# Reading an antibody interface on an HTH IS408-type domain-containing protein

The target is a bacterial HTH IS408-type domain-containing protein, and the binder is an antibody Fv, a heavy-chain and a light-chain variable domain.

Target sequence: MATKRIAMRQLREILRLRLHAKLSMRQIKDSLRLSLGAIQKAVSKAEELDLHWDTIEQLDNTQLAAKIYPQADSVKSSTKVLPDWVEVYQELQI

Starting binder, heavy chain then light chain: VH: DVQLKQSGPGLVQPSQSLSITCTVSGFSLTSYSVHWVRQSPGKGLEWLGVILSDGTPNYNAAFISRLTISKDNSKSQVFFKMNSLQANDTGIYYCGRLSKNDAMDYWGQGTSVTVSS VL: DIQMTQTTSSLSASLGDRVTISCRASQDIYNFLNWYQQKPDGTVKLLIYYASNLQSGVPSRFSGSGSGTDYSLTISNLEQEDIATYFCQQNLRLPRTFGGGTKLEIK

Predicted structure:
């Protein structure tokens, strides 16, 4: 099982390119040089939840991470500041 | 002005199908998703599913086996069909637009559905 | 599924009163919480989104607060038109889930 970290700024740019700029998954991959799996995971969750870009712009990092990554655990310690990165799990391909 | 107007039968025989048409105005179905919610005496408000702006439906797992949501963008119509109705499906069925703030900001007037035994 | 609980199913108050309606989530919902008003005729309106943001056109006597698992809707200066049932709804996860409702009556 491989785990990839992306910064919250990268997550926001993935979602901007998909939801606001309307780029394809391949165009986003080529633009950001991220794995297709990381991009697809974020985009699929945002589309499943019917998130508009206007909503995402208003969310702080804790809220966005909680929305996109159900297993994000960054707030269990009652910290006042959310880290600027989130772990992204990439499923093994067979 | 944004409006959602619902049509469809109010009385349904057991095991029959329910069809409701939600006709929208003041916004495009290609820009906003339309969600379906029902209210029943036994379970209160339940989210049933959505038709996304791109035409992809997404269903509550409890209803996925008997629910179909579709739309015709050019007619500004969303179609709700649920099969095999039983007495506990009696309630008020609503369509609603999801706002860009992730909330149903406009609701249809509701369709009262009674499943007689 | 995230369960939403409104322990008070009905509430009686006088005109001009301040009332608070509570809602609890089965897990942290990060302020992804909406409040809806259902009038006796079945008409439903959005009041509050994001736990505390007032929807356009909603009177300022309505306010929302809370965080984590505990949220509240407050109606100050209660008016006759506020006779309704009030529902909270989480929008962190699908299925979107609602509280059981709090029916408000005016004495």
């Amino acid at each position: 099982m491989a785990t990839k970290r992306i910064a919250m700024r990268q997550l926001r740019e993935i979602l901007r390119l998909r939801l606001h700029a309307k780029l394809s998954m391949r165009q986003i991959k080529d633009s950001l040089r991220l794995s297709l799996g990381a991009i697809q995971k974020a985009v699929s969750k945002a589309e499943e939840l019917d998130l508009h870009w206007d909503t995402i712009e208003q969310l702080d990092n804790t809220q966005l991470a909680a929305k996109i990554y159900p297993q994000a655990d960054s707030v269990k310690s009652s910290t006042k500041v959310l880290p600027d990165w989130v772990e992204v799990y990439q499923e093994l391909q067979i | 002005d944004v409006q959602l107007k619902q049509s469809g039968p109010g009385l349904v025989q057991p095991s029959q199908s329910l069809s409701i048409t939600c006709t929208v105005s003041g916004f495009s179905l290609t820009s906003y998703s339309v969600h379906w919610v029902r209210q029943s005496p036994g379970k209160g408000l339940e989210w049933l599913g959505v038709i996304l702006s791109d035409g992809t439906p997404n269903y509550n797992a409890a209803f996925i086996s008997r629910l179909t949501i579709s739309k015709d963008n050019s007619k500004s119509q969303v179609f709700f069909k649920m099969n095999s109705l039983q007495a506990n499906d009696t309630g008020i069925y609503y369509c609603g637009r999801l706002s860009k703030n992730d909330a149903m900001d406009y609701w249809g007037q509701g369709t009262s559905v009674t499943v007689s035994s | 599924d995230i369960q939403m609980t409104q322990t008070t199913s009905s509430l009686s108050a006088s005109l001009g009163d301040r009332v608070t309606i509570s809602c609890r989530a089965s897990q942290d919902i990060y302020n992804f919480l909406n409040w809806y008003q259902q009038k006796p005729d079945g008409t439903v309106k959005l009041l509050i989104y994001y736990a505390s943001n007032l929807q356009s056109g909603v009177p300022s006597r309505f306010s929302g607060s809370g965080s984590g698992t505990d949220y509240s809707l407050t109606i100050s200066n209660l008016e006759q038109e506020d006779i309704a049932t009030y529902f909270c709804q989480q929008n962190l996860r699908l299925p979107r889930t609602f509280g059981g409702g709090t029916k408000l009556e005016i004495k």

Structures and outcomes alike are computed, not measured: each reported effect rests on how a structure prediction model rates the interface. Residues are numbered sequentially along each chain.

## CDR-H1 at D50 and CDR-L2 at L59

The first variant makes one substitution in CDR-H1, heavy-chain S33K. In comparison to the template, here the starting binder, the antibody carrying S33K shows a large predicted loss of affinity for the target. Heavy-chain S33 hydrogen-bonds to the target's D50. K33 also hydrogen-bonds to D50, including its backbone, and adds packing and a salt bridge, so the local contacts alone would suggest the opposite result. Elsewhere, heavy-chain L98 no longer packs on D50, and light-chain L94 no longer packs on E48. Lysine is much larger than serine, and its bulk may disturb these neighbors. The template keeps S33.

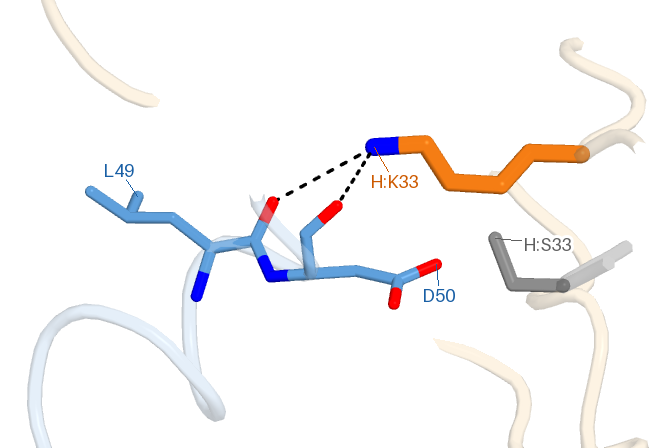
Close-up of heavy-chain S33K with target residues L49 and D50; the old side chain is gray, the new one orange and the target blue. Each close-up shows one of several predicted models, with close polar atoms joined by dashes; the text counts only contacts that most of the models share.

The next variant moves to CDR-L2 with light-chain Y50F. The Y50F mutant should bind the target more avidly than the template, by the model's prediction. Y50 packs on the target's L59, and F50 does the same; the substitution removes only the hydroxyl. A plausible reason is that a purely nonpolar ring suits a leucine better than one carrying a polar group with no recorded partner on the target. Y50F is carried forward, so the template now has light-chain F50.

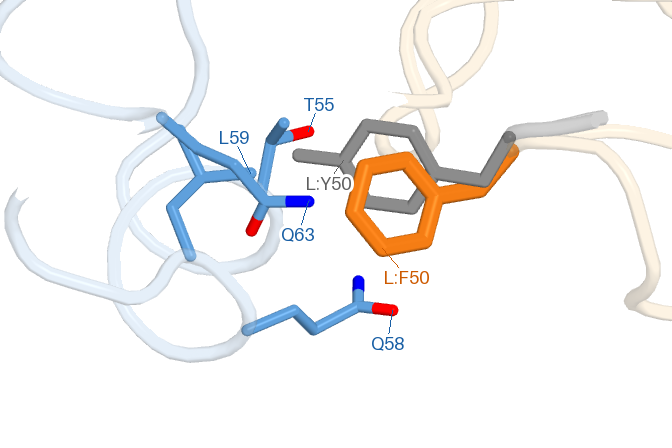
Close-up of light-chain Y50F with target residues T55, Q58, L59 and Q63.

## The loops around Q58, D54 and K67

Three substitutions now come together: heavy-chain S99G in CDR-H3, light-chain N53R in CDR-L2 and light-chain N91S in CDR-L3. Against the target, S99G + N53R + N91S makes for a better binder, as predicted. R53 hydrogen-bonds to the target's Q58, where N53 makes only slight contact. S91 keeps the backbone hydrogen bond to K67 that N91 makes, and G99, like S99, stays on the fringe near H52. Around them, heavy-chain Y32 now packs on H52, K100 forms a salt bridge with D54 and D102 packs on T55, while N101 loses its hydrogen bond to Q58. Arginine's longer, polar side chain may help it reach Q58, but the gain belongs to the trio, since no substitution was tested alone. All three join the template.

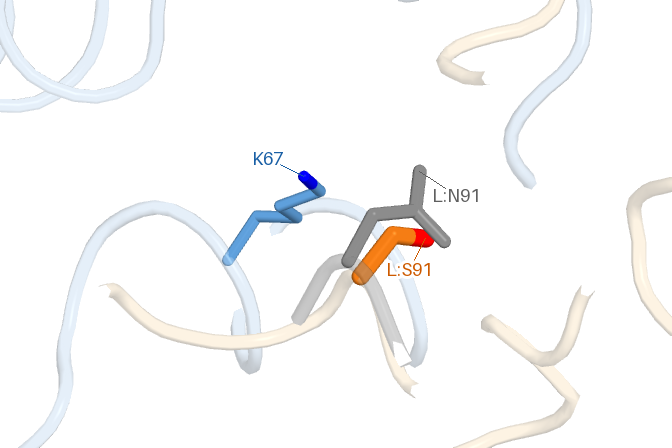
Close-up of light-chain N91S with target residue K67.

Heavy-chain K100S, in CDR-H3, is tried next. If K100S is engineered into this binder, the target is predicted to find it an essentially unchanged partner. K100 packs on the target's H52 and D54, forms a salt bridge with D54, and makes backbone hydrogen bonds to T55 and Q58. S100 gives up the salt bridge and the packing on D54 but keeps the rest. The preserved backbone bonds may matter more here than the lysine's charge. The template retains K100.

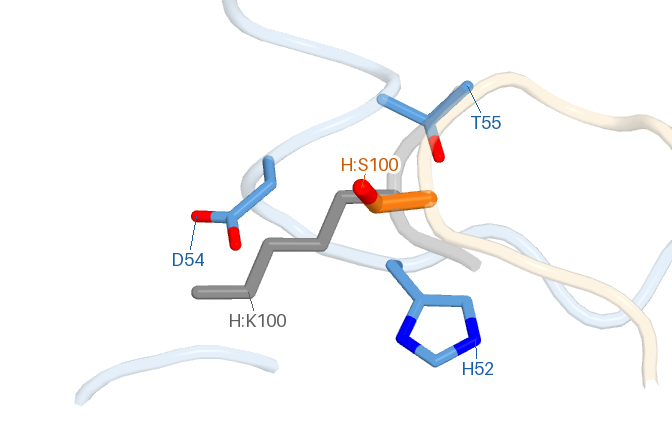
Close-up of heavy-chain K100S with target residues H52, D54 and T55.

Another triple follows: heavy-chain Y32T in CDR-H1, light-chain R53V in CDR-L2 and light-chain S91E in CDR-L3. The Y32T + R53V + S91E variant was built from the template, and toward the target it is the weaker binder by prediction. Y32 packs on H52, but T32 has no steady contact with the target. R53 hydrogen-bonds to Q58, whereas V53, shorter and nonpolar, does not. E91 still makes the backbone hydrogen bond to K67. The two lost contacts fit the poorer outcome, though the variant cannot divide the blame among its three substitutions. None is kept.

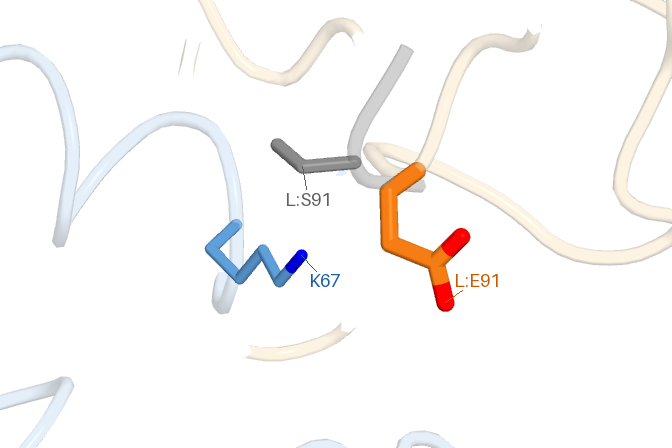
Close-up of light-chain S91E with target residue K67.

The walk returns to CDR-L2 with light-chain F50L. Scoring of F50L against the target places it about level with the template in predicted affinity. F50 packs on the target's Q58 and L59, and L50 packs on the same pair. Heavy-chain K100 loses its salt bridge with D54, a loss that K100S also carries without a clear penalty. Both side chains are nonpolar, which is probably what this spot asks for; an aromatic ring does not appear essential. F50 remains in the template.

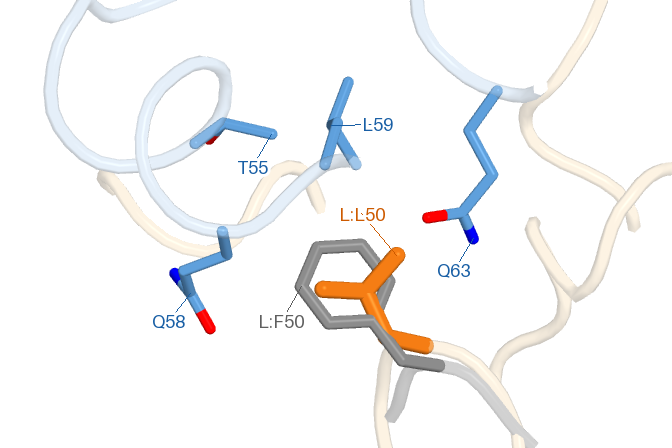
Close-up of light-chain F50L with target residues T55, Q58, L59 and Q63.

## The heavy-chain surface near E48 and D50

Heavy-chain position 33 in CDR-H1 comes up again, this time as S33G. In comparison to the template, the binder carrying S33G shows a predicted gain in affinity for the target. S33 hydrogen-bonds to and packs on D50, while G33, with no side chain, only grazes it. The contact is replaced from elsewhere: heavy-chain H35 hydrogen-bonds to D50, the backbone of L98 hydrogen-bonds to H52, and light-chain R96 hydrogen-bonds to the backbone of L49. The smaller residue may leave room for these neighbors to settle, which also agrees with the poor showing of bulky K33. S33G enters the template.

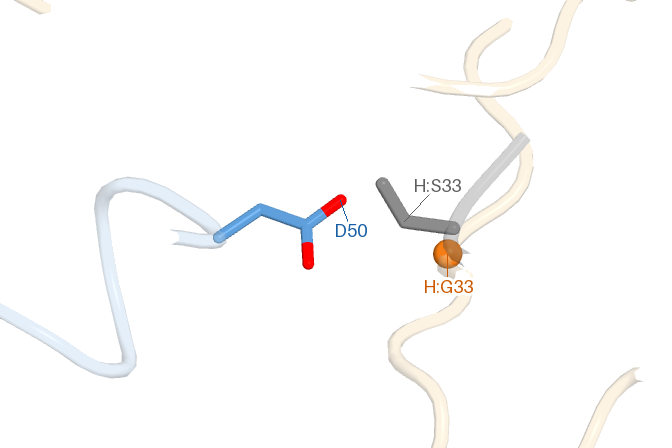
Close-up of heavy-chain S33G with target residue D50.

In CDR-H2, the next variant carries heavy-chain V50A. The V50A mutant should bind the target about as the template does, according to the prediction. V50 touches the target's D50 only lightly, and A50 has no steady contact. Heavy-chain N58 gains a hydrogen bond to the backbone of E48, and light-chain L94 gains packing on L49. With so little contact to lose, a trimmed side chain would be expected to change little. The template stays with V50.

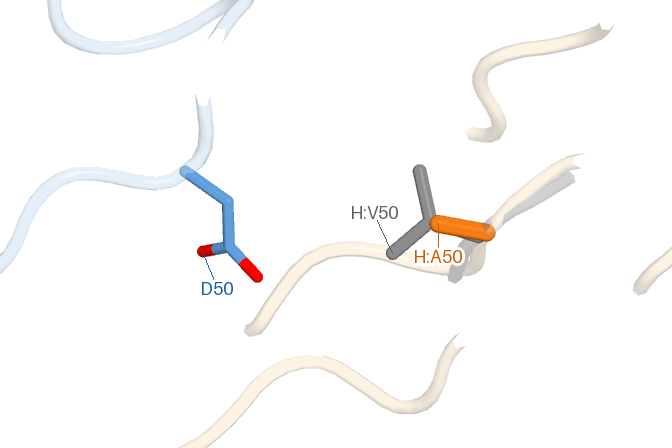
Close-up of heavy-chain V50A with target residue D50.

The next variant combines heavy-chain S31D in CDR-H1, heavy-chain D102N in CDR-H3 and light-chain Y49R in the framework beside CDR-L2. Against the target, S31D + D102N + Y49R makes for a much worse binder, as modelled. In the template, S31 lies at the edge of H52, Y49 at the edge of Q58, and D102 packs on T55 and forms a salt bridge with K67. With the substitutions in place, the model settles on no reliable arrangement, so the new contacts cannot be read. Asparagine lacks the negative charge that pairs with K67, which may contribute, but the three effects cannot be separated. All three are set aside.

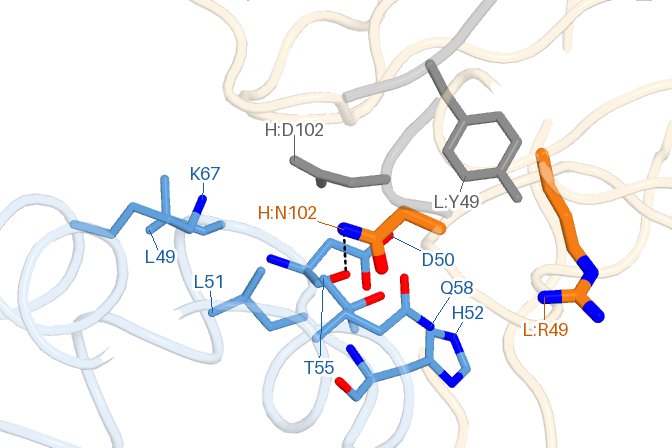
Close-up of heavy-chain D102N and light-chain Y49R with target residues L49, D50, L51, H52, T55, Q58 and K67.

Heavy-chain N58S brings the focus back to CDR-H2. If N58S is engineered into this binder, the target is expected to find it a nearly unchanged partner. N58 has only marginal contact with the target's E48, and S58 has no steady contact at all. Exchanging one small polar residue for another at the rim probably leaves the main interface alone. N58 stays.

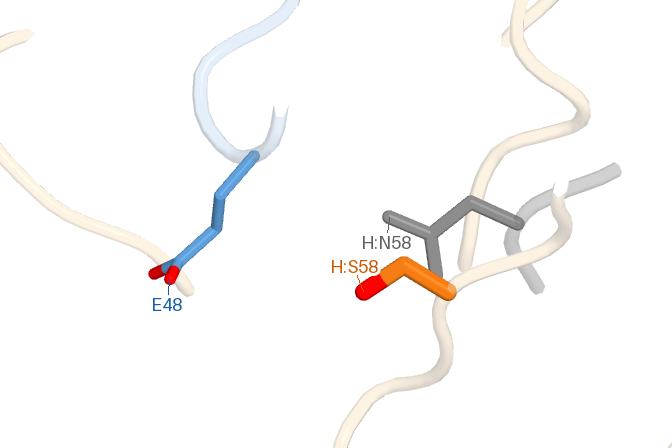
Close-up of heavy-chain N58S with target residue E48.

## CDR-L3 and CDR-H3 across the site

Light-chain L94S is a single substitution in CDR-L3. The L94S variant was built from the template, and toward the target it is predicted to be neither clearly stronger nor clearly weaker. L94 packs on E48, and so does S94. Because E48 is charged, a greasy leucine may have little advantage over a small polar serine here. L94 is retained.

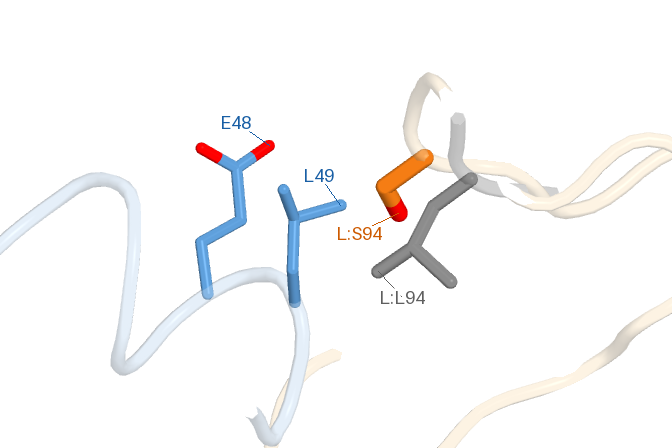
Close-up of light-chain L94S with target residues E48 and L49.

In CDR-H3, heavy-chain L98Q is next. Scoring of L98Q against the target places it below the template in predicted affinity. L98 packs on D50 and makes a backbone hydrogen bond to H52. Q98 keeps that backbone bond and adds side-chain hydrogen bonds to the backbones of L49 and D50. Heavy-chain G33 and S53 also gain backbone hydrogen bonds to D50, and L52 packs on E48. Against this, heavy-chain H35 loses its bond to D50, while light-chain L94 and R96 lose their contacts with E48 and L49. The tally does not settle the matter; perhaps the polar glutamine gives up nonpolar burial that the new bonds do not repay. L98 stays.

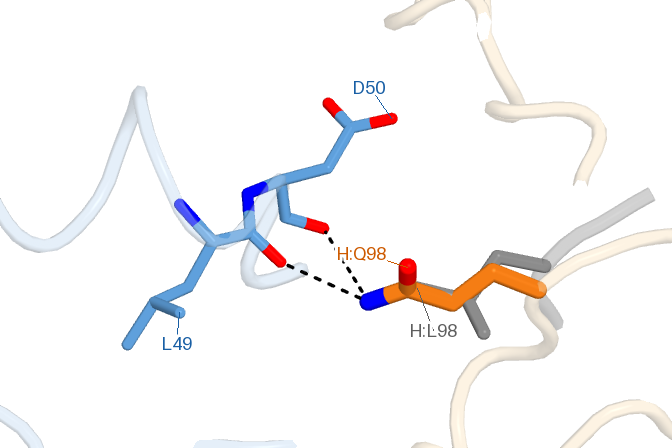
Close-up of heavy-chain L98Q with target residues L49 and D50.

Heavy-chain position 100 is tested again, now with K100P. In comparison to the template, the binder carrying K100P shows about no change in predicted affinity for the target. P100 loses the packing on H52 and D54 and the salt bridge with D54, yet keeps the backbone hydrogen bonds to T55 and Q58. As with K100S, the backbone bonds appear to be the part worth preserving. The template still carries K100.

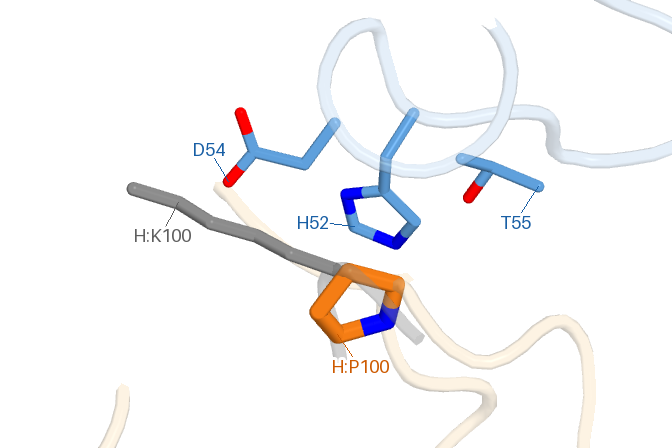
Close-up of heavy-chain K100P with target residues H52, D54 and T55.

Light-chain L92V makes a small change in CDR-L3. The L92V mutant should bind the target much as the template does, in the model's estimate. L92 packs on A66 and K67; V92 keeps A66 but not K67, and light-chain L94 gains packing on L49. Valine is smaller but still nonpolar, which may be enough beside an alanine. L92 is kept.

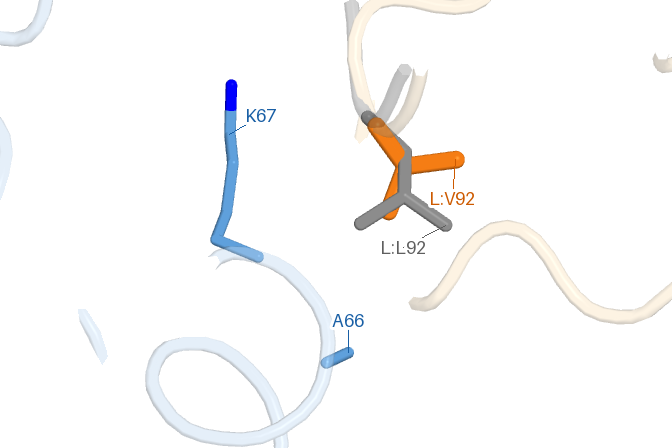
Close-up of light-chain L92V with target residues A66 and K67.

A further triple joins heavy-chain L52Q in CDR-H2, light-chain Y30W in CDR-L1 and light-chain S91Y in CDR-L3. Against the target, L52Q + Y30W + S91Y makes for a far worse binder, by prediction. In the template, L52 packs on D50, Y30 packs on T62 and A66 with a backbone hydrogen bond to Q63, and S91 makes its backbone bond to K67. The variant has no dependable modelled arrangement, so the fate of these contacts is unknown. Added bulk at positions 30 and 91 may crowd the interface, but no single substitution can be held responsible. The template is unchanged.

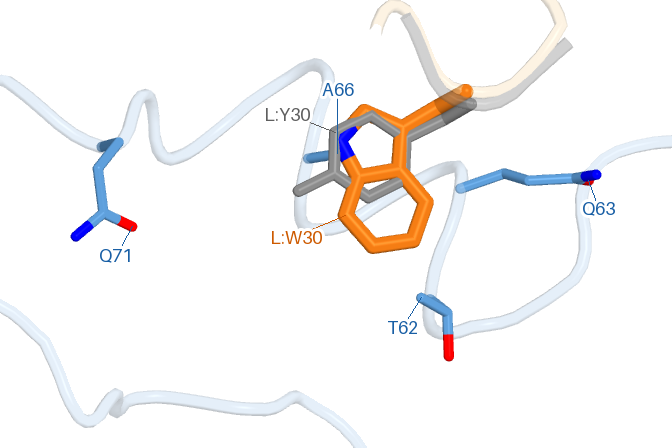
Close-up of light-chain Y30W with target residues T62, Q63, A66 and Q71.

The overall best is therefore the template carrying heavy-chain S33G + S99G and light-chain Y50F + N53R + N91S. It is predicted to bind far better than the starting binder.

Best binder, heavy chain then light chain: VH: DVQLKQSGPGLVQPSQSLSITCTVSGFSLTSYGVHWVRQSPGKGLEWLGVILSDGTPNYNAAFISRLTISKDNSKSQVFFKMNSLQANDTGIYYCGRLGKNDAMDYWGQGTSVTVSS VL: DIQMTQTTSSLSASLGDRVTISCRASQDIYNFLNWYQQKPDGTVKLLIYFASRLQSGVPSRFSGSGSGTDYSLTISNLEQEDIATYFCQQSLRLPRTFGGGTKLEIK

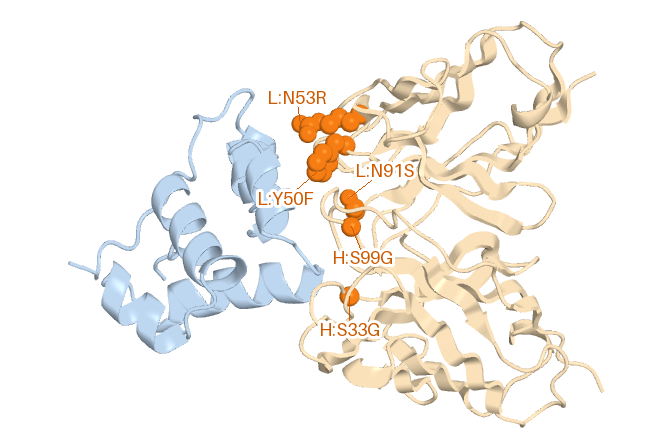
The whole final complex, with the target pale blue, the binder pale orange and the side chains that differ from the start as orange spheres.

## What this target wants from a binder

The predictions favor a very small residue at heavy-chain 33, beside D50: glycine fares better than serine, and lysine much worse, despite its opposite charge. Nearby, they favor leucine over glutamine at heavy-chain 98. At light-chain 50, facing L59, a nonpolar side chain suits best, with phenylalanine and leucine about equal.

Other positions tolerate change. Heavy-chain 100 accepts lysine, serine or proline, all of which keep the backbone bonds to T55 and Q58. Heavy-chain 50 and 58 and light-chain 92 and 94 also accept the single substitutions tried.

Some lessons stay provisional because substitutions came together. Arginine at light-chain 53, bonding to Q58, and tyrosine at heavy-chain 32, packing on H52, look worth keeping, as does aspartate at heavy-chain 102, opposite K67. Serine at light-chain 91 belongs to a favorable trio, while glutamate and tyrosine there appear only in poorer ones. Light-chain F32, R93 and R96 contact the target but were never varied, so their importance remains untested.

What to avoid, then, is bulk at heavy-chain 33 and a polar replacement for L98. A new contact is not a gain by itself: K33 and Q98 both add bonds to the target, and both are predicted to bind less well.